The target is the bacterial translation initiation factor IF-3, with the sequence: MATVKKEGERINQFITAPEVRVVHDEKGSLGIMSIKDALALAKEEGSDLVEIVPTAEPPVCKIINYGKYKFDIQKKSKEAKKKQKSVQLKEIKMRPQISIHDYNFKMKHIREFLDEGNKVKITIMFRGREMAHTEFGYDLINKIIQDLENEASTEKPAKLEGKNLSAVLNPMKMKKTSSSDAEESSKKEASEDTEE

The starting design is a 90-residue helical minibinder: GEEEEEDEEEDDRELERFFRFMMALEFYAYIIFDELRRERRRELDEEFVRRYRRRLIRDLRRYGPREEDLRYQIDRFLRRVVREIRRRRR

Modelled complex:
């Protein structure tokens, strides 16, 4: 019976690897070192050594206060779930060759739904012959994501199902300072799609 | 009822795993930058991306409940890292 499948990370003395790669929020990567040296560094700061990626070779550990780390994870999870329960999924449909006027009209509605805190499903509907040029649909979705790079993050990437190409966007929180939280990771991911 | 509470607890645990995955992924950027400090002339081609994609999938699989989401997030992350490395090399 496998009883070691707890979700919590190993910390400090419970880390079994003889060597670890150590990461620090402010100092970046501190390189590969012995577990003894890593523990000493964490202790020197009054922090914990937390094994974040146990399956890496060597395992990746972070110097951080573990209690605060767990609290922040749980808090973000509960806040995301609360918002998700009150959030509706709004669908916006369009053709792959949409006029600039209709595009602007649809974008206005997309922004309105995002401002209200709702998820937006963008669906590009292909007619028969248009299926020969699905790249036009991907180009359009990428343009929409680029135009919304600071307003939305992509929850589900563009996926073609039958004659419909769909993606799901989440509303994005306002940008925060780099020293605050990990919330910026989802915002950064939305902006990446615009450059490719 | 009780069925709804069990579903909420599992949803909560899944969300916590996802946030842990996202945080671990961001910390993996430090690893990539550190390794590239030793290989400054390394071309950022498809082989580079493929190699790190394999490593990231292997190393972070435990956090992701769905492999499609795992691959999507890793590919987006790697595109961002490549873009940032190219920016720093200019």
């Amino acid at each position: 019976m496998a009883t070691v499948k707890k979700e919590g990370e190993r910390i400090n003395q419970f880390i079994t690897a003889p060597e670890v790669r150590v990461v620090h929020d402010e100092k970046g990567s501190l390189g590969i070192m012995s577990i003894k040296d890593a523990l000493a560094l964490a202790k020197e700061e009054g922090s914990d050594l937390v094994e974040i990626v146990p399956t890496a070779e060597p395992p990746v550990c972070k110097i951080i206060n573990y209690g605060k780390y767990k609290f922040d994870i749980q808090k973000k999870s509960k806040e995301a779930k609360k918002k998700q329960k009150s959030v509706q999924l709004k669908e916006i449909k369009m053709r792959p060759q949409i006029s600039i006027h209709d595009y602007n009209f649809k974008m206005k509605h997309i922004r309105e739904f995002l401002d209200e805190g709702n998820k937006v499903k963008i669906t590009i509907m292909f007619r028969g012959r248009e299926m020969a040029h699905t790249e036009f649909g991907y180009d359009l979705i990428n343009k929409i994501i680029q135009d919304l790079e600071n307003e939305a993050s992509t929850e589900k990437p563009a996926k073609l199902e039958g004659k419909n190409l769909s993606a799901v966007l989440n509303p994005m929180k306002m940008k925060k300072t780099s020293s605050s939280d990990a919330e910026e990771s989802s915002k950064k991911e939305a902006s990446e799609d615009t450059e490719e | 009822g009780e069925e709804e509470e069990e579903d909420e607890e599992e949803d909560d645990r899944e969300l916590e795993r996802f946030f842990r995955f996202m945080m671990a992924l961001e910390f993996y950027a430090y690893i990539i930058f550190d390794e590239l400090r030793r290989e400054r002339r390394r071309e950022l081609d498809e082989e580079f991306v493929r190699r790190y994609r394999r490593r990231l999938i292997r190393d972070l699989r435990r956090y992701g409940p769905r492999e499609e989401d795992l691959r999507y997030q890793i590919d987006r992350f790697l595109r961002r890292v490549v873009r940032e490395i190219r920016r720093r090399r200019r």

The site of interest on IF-3 has two parts: a lysine-rich helix running through Tyr69 to Gln84, and a group of strands and loops around Arg21 to Gly31 and Ile52 to Lys62. The starting design cannot be placed on the target with confidence. All structures and binding effects described here come from computation, and none has been measured.

The first variant, L15F, ranks lower than the starting design. It exchanges a leucine in the binder's first helix for a larger aromatic residue, but neither version docks reliably, so contacts cannot explain the drop.

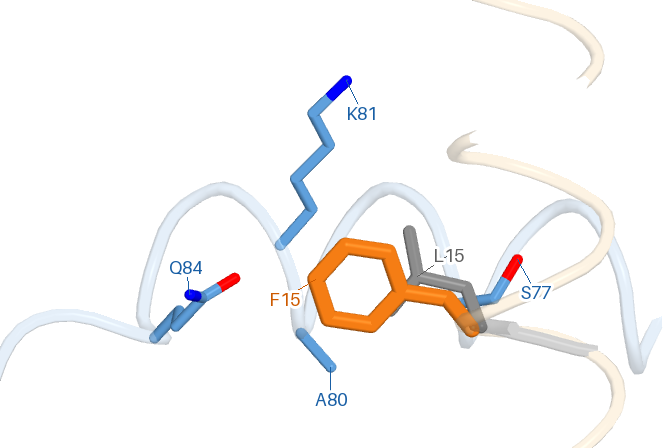
L15F near target Ser77, Ala80, Lys81 and Gln84, with the old side chain in gray, the new one in orange and the target's residues in blue. Here and below, any dashes link polar atoms that lie close in one sampled model; only those that persist from model to model count as bonds in the text.

M23P, further along helix 1, also ranks lower. The binding mode remains uncertain. Proline lacks a backbone amide hydrogen and tends to kink a helix, which may account for the loss.

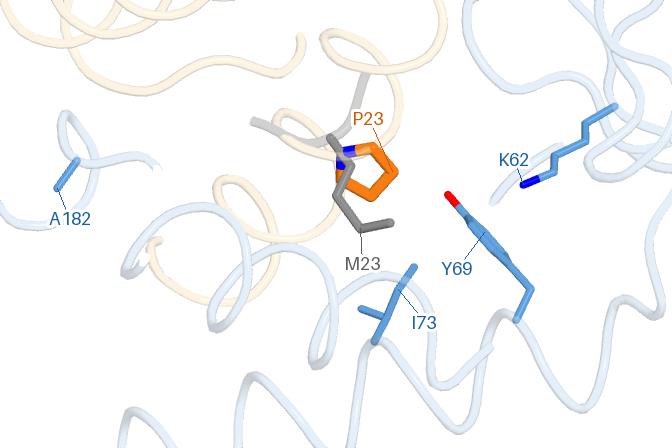
M23P with target Lys62, Tyr69, Ile73 and Ala182.

With Y72R+R80E, both in helix 3, the ranking stays about level. Replacing a ring with a positive charge and reversing another charge yields no dependable pose, and the starting design is retained.

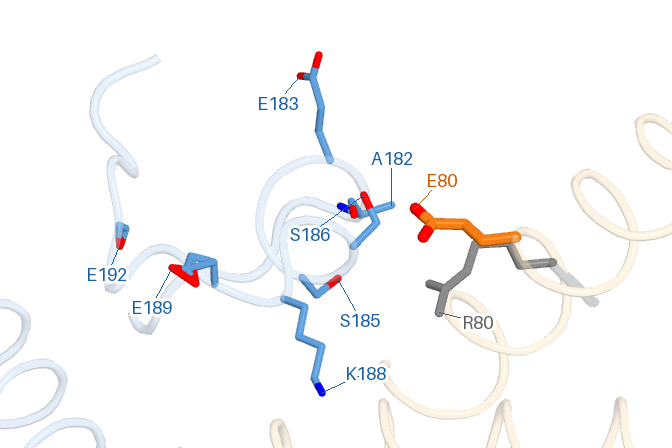
R80E beside the target's stretch from Ala182 to Glu192.

Y72F+R83K ranks lower. These helix 3 changes are conservative, removing a hydroxyl and exchanging one basic group for another, and without a trustworthy complex their cost is unexplained.

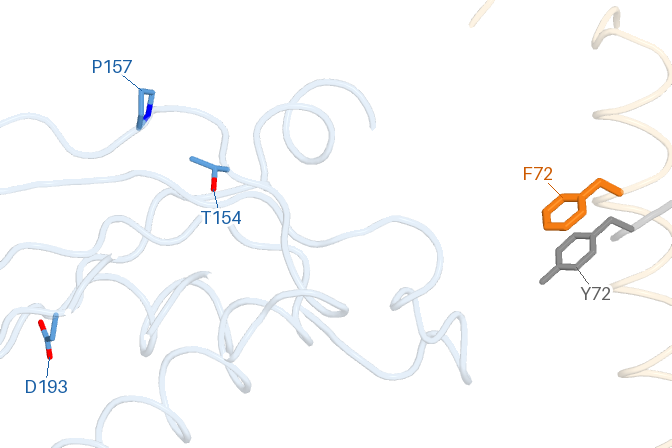
Y72F with target Thr154, Pro157 and Asp193.

E16N+Y72W likewise ranks below the start. It removes a negative charge from helix 1 and enlarges the ring in helix 3, while the binder still finds no settled position.

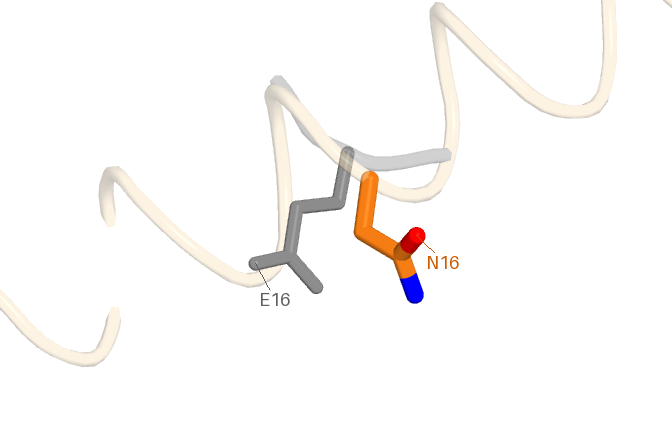
E16N, with no target residue close enough to be drawn.

E8Y+E26Y+Q73N leaves the ranking essentially unchanged. Two helix 1 glutamates become tyrosines and a helix 3 glutamine is shortened, yet the added aromatic surface produces no convincing interface.

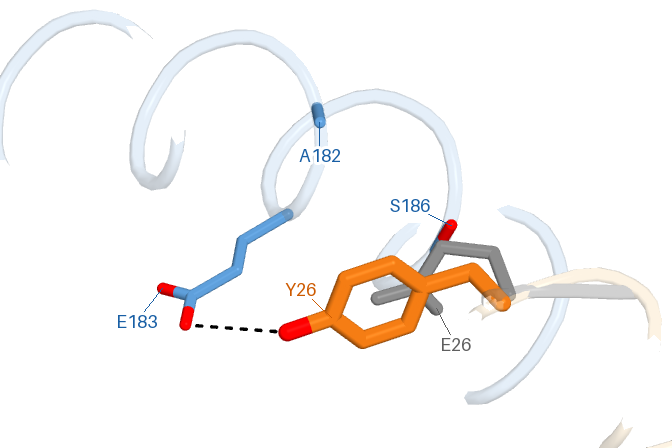
E26Y near target Ala182, Glu183 and Ser186.

F19G+Y72R ranks higher and becomes the best design so far. The binder now has a defined pose, in which Gly19 of helix 1 grazes target Ile73, Lys76 and Ser77, while Arg72 of helix 3 makes no lasting contact with IF-3. Removing the phenylalanine ring plausibly lets helix 1 approach the target helix closely. Y72R brought no gain when paired with R80E, which points toward the glycine, although F19G is never tested alone.

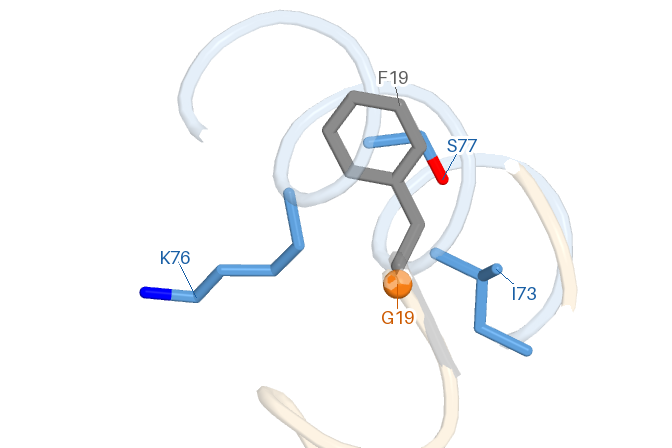
F19G facing target Ile73, Lys76 and Ser77.

On this new background, Y28K+D75P ranks lower. The binder's Tyr28, in helix 1, had lightly brushed target Ala56, and its Asp75, in helix 3, had brushed target Met174. After the changes the pose is no longer reliable. A proline within a helix, or a charge in place of a ring near nonpolar surface, could each be responsible.

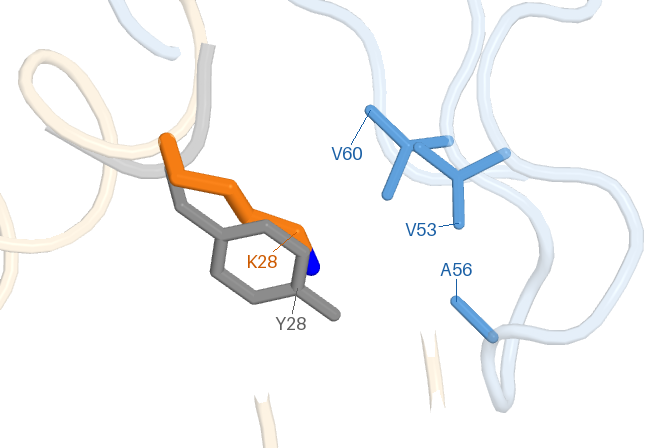
Y28K with target Val53, Ala56 and Val60.

Y30F+L78M makes little difference to the ranking and is not kept. In helix 1, Tyr30 had skimmed target His24, Asp25, Gly28 and Ser29; in a shifted pose, Phe30 reaches only Gly28 and Ser29. Position 78, in helix 3, has no consistent target contact as either residue. The tyrosine hydroxyl seems to matter little at this stage.

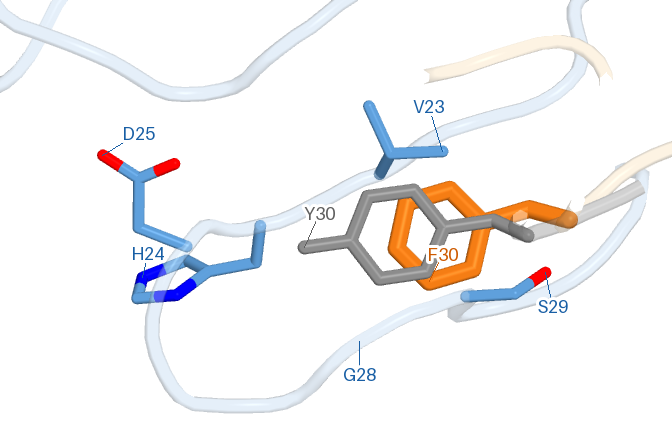
Y30F beside target Val23, His24, Asp25, Gly28 and Ser29.

The variant L15V+D34K+R79K ranks lower. In helix 1, Leu15 had packed against target Ser77 and Lys81, with a backbone hydrogen bond to Ser77, and Asp34 had rested on target Ser29. Arg79 of helix 3 had only marginal contact with target Asp115 and Met172. The variant loses its defined pose. Valine's shorter reach and the charge reversal at position 34 are both possible causes.

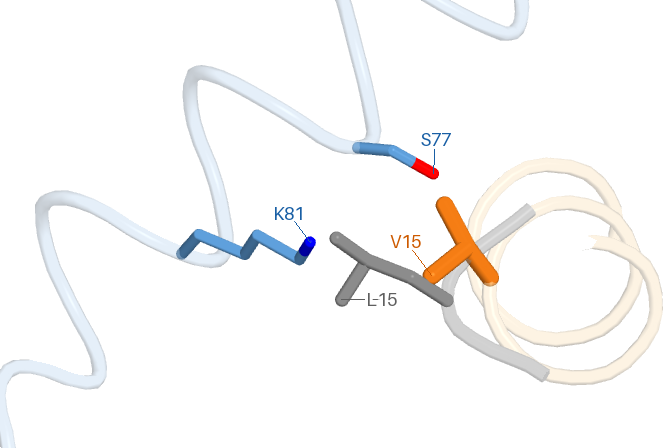
L15V with target Ser77 and Lys81.

L15F+D59E ranks higher, and both changes are carried forward. The pose shifts, and Phe15 trades the leucine's contacts with target Ser77 for packing along Ala80, Lys81 and Gln84. In helix 2, Glu59 keeps the aspartate's backbone hydrogen bond to target Thr55 and its packing on Ala56, and now also packs against Thr55 and hydrogen-bonds to the backbone of Glu57. Meanwhile the binder's Phe27 moves from target Ile52 to His24. Since L15F alone ranked lower in the starting design, either the ring helps only once helix 1 is seated, or the longer acid supplies the gain.

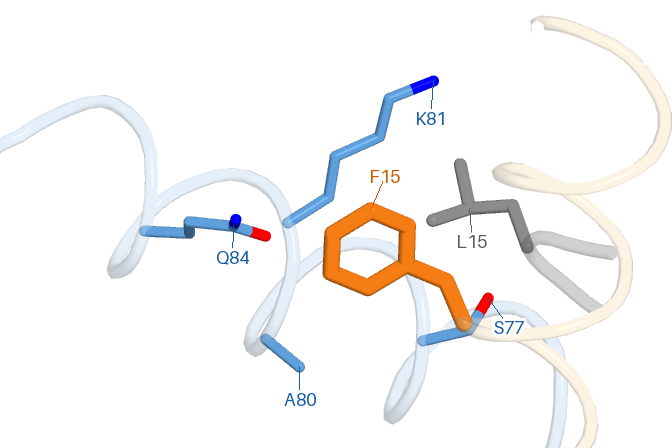
L15F against target Ser77, Ala80, Lys81 and Gln84.

E59Q+Q73I ranks below this design. The binder's Gln59 retains only a glancing contact with target Thr55, giving up the glutamate's hydrogen bonds and packing. As the pose moves, binder Phe27 loses target His24 and Asp25, and binder Tyr30 loses Gly28. Position 73 of helix 3 stays clear of the target, so the contacts suggest that the loop prefers a carboxylate at position 59, though an indirect effect of Q73I is possible.

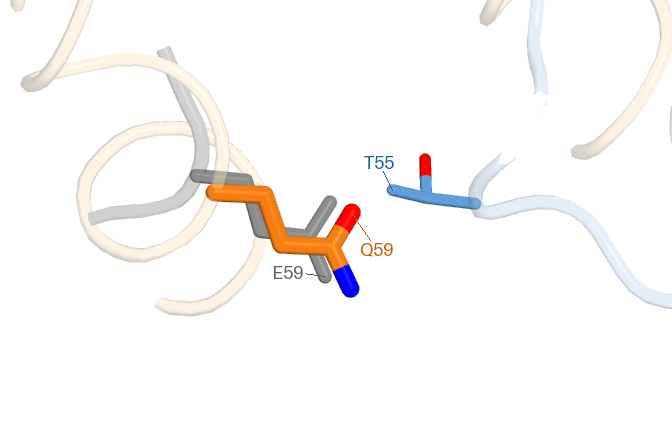
E59Q beside target Thr55.

E16D+F77E ranks far lower. Glu16 of helix 1 had only lightly touched target Ile73 and Ser77, and Phe77 of helix 3 had no stable target contact, yet the variant cannot be docked with confidence. The old contacts hardly explain so large a fall. One possibility is that Phe77 supports the binder's own core, where a charge would be poorly tolerated.

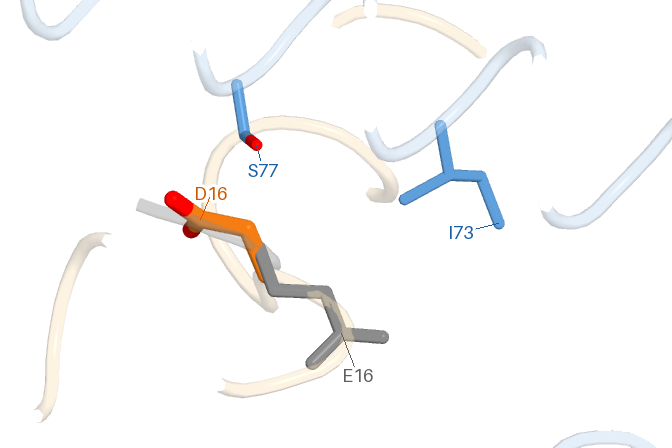
E16D near target Ile73 and Ser77.

The single change M23I ranks higher and joins the best design so far. In helix 1, Met23 had packed against target Tyr69, Asp72 and Ile73; Ile23 keeps these partners and adds Lys76. The pose adjusts, so that in helix 2 Arg62 settles on target Thr55, and Tyr63 exchanges a hydrogen bond to the target's Ile52 backbone for packing on Pro54. A compact, branched side chain probably fits this patch better than flexible methionine, while preserving the helical backbone that proline would disturb.

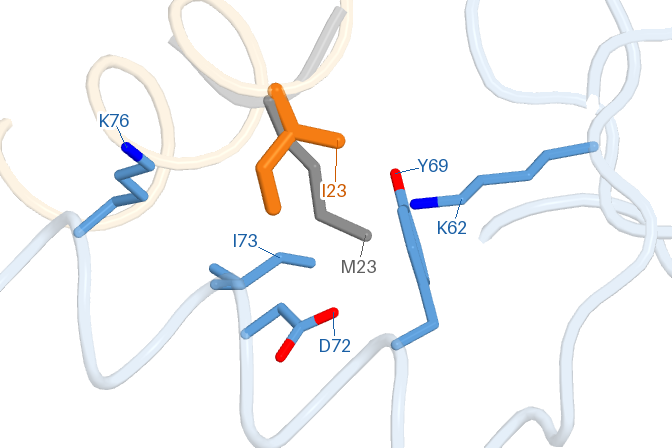
M23I among target Lys62, Tyr69, Asp72, Ile73 and Lys76.

R62I+Y63F, in helix 2, ranks higher again and is kept. Ile62 lies against target Thr55 as the arginine did, and with another shift in pose, Phe63 packs on target Val53 where the tyrosine had met Pro54. Shedding a charge and a hydroxyl may suit this largely nonpolar stretch, but the two contributions cannot be separated.

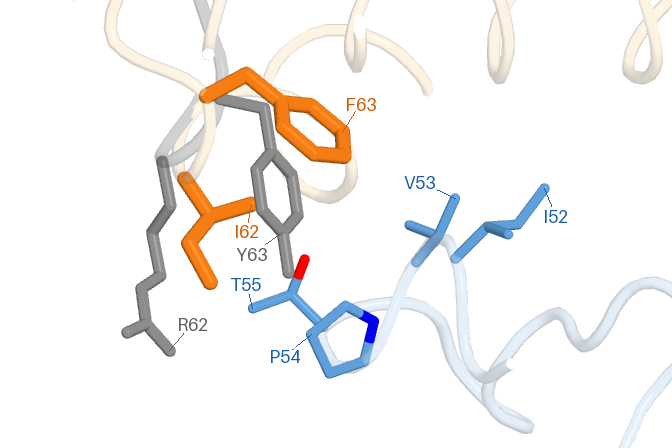
R62I+Y63F beside target Ile52, Val53, Pro54 and Thr55.

D12E+F27A+D69E ranks higher and is adopted. In helix 1, Glu12 preserves the aspartate's salt bridge to target Lys81, whereas Ala27 touches only Val23 of a target patch where the phenylalanine had also covered His24, Asp25 and Lys62. Position 69 of helix 3 remains off the interface. The binder resettles: Met22 packs on target Lys76, Tyr28 packs on target Val60, and Tyr30 hydrogen-bonds to the backbone of target Asp25, while Glu16 loses a backbone hydrogen bond to target Ser77. Removing the ring may let its neighbours move closer, although no variant isolates F27A.

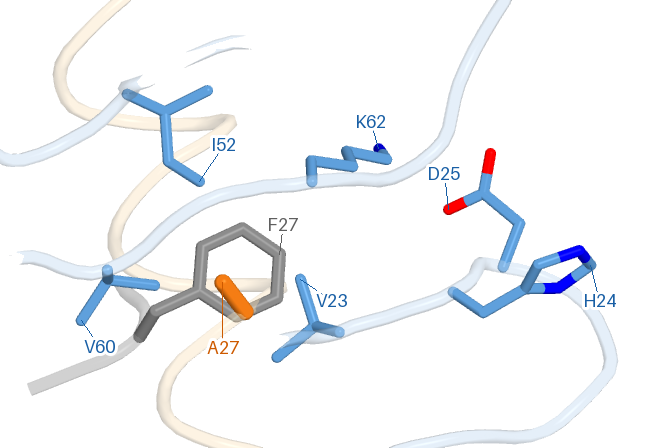
F27A with target Val23, His24, Asp25, Ile52, Val60 and Lys62.

This last variant is the best overall, ranking far higher than the start and with a confidently predicted interface. It carries D12E+L15F+F19G+M23I+F27A+D59E+R62I+Y63F+D69E+Y72R, giving the sequence: GEEEEEDEEEDEREFERFGRFMIALEAYAYIIFDELRRERRRELDEEFVRRYRRRLIRELRIFGPREEELRRQIDRFLRRVVREIRRRRR

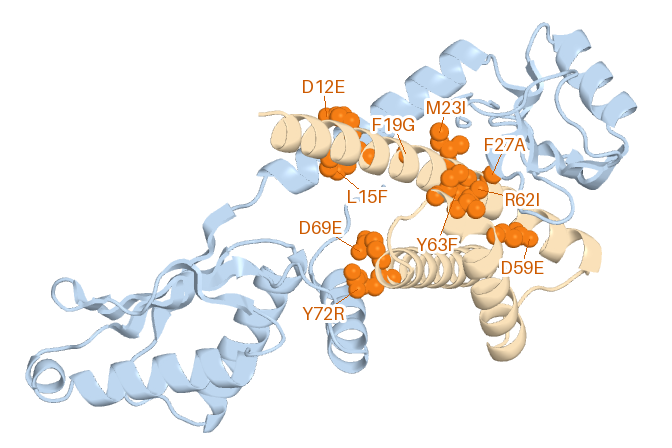
The final complex, with the target in pale blue, the binder in pale orange and the side chains that differ from the start as orange spheres.

The predictions favor a binder whose first helix spans both parts of the site. Against the target helix, it presents an aromatic residue at position 15 near Ala80 and Gln84, glycine at 19, and a branched hydrophobic residue at 23 against Tyr69 and Ile73, with further packing from binder Phe18 and Met22. Against the strands, a small residue at 27 accompanies binder Tyr28 and Ile31, which cover target Val60 and Val23, while binder Tyr30 and Asp34 hydrogen-bond to the loop from Asp25 to Ser29. Of these preferences, only isoleucine at 23 rests on a gain from a single change.

Complementary charges surround this packing: binder Glu12, Glu26 and Glu35 pair with target Lys81, Lys76 and Arg21, respectively, and binder Arg20 with target Glu9. In helix 2, the predictions favor glutamate at 59 and nonpolar residues at 60, 62 and 63 for the target's stretch from Val53 to Glu57. They argue against prolines within helices, a charge at binder position 77 and, probably, bulky rings at 19 and 27. Positive charge facing the target's basic residues is also expected to be unfavorable; binder Arg55 and Arg76 still lie close to target Arg21 and Lys83, and replacing them remains untested.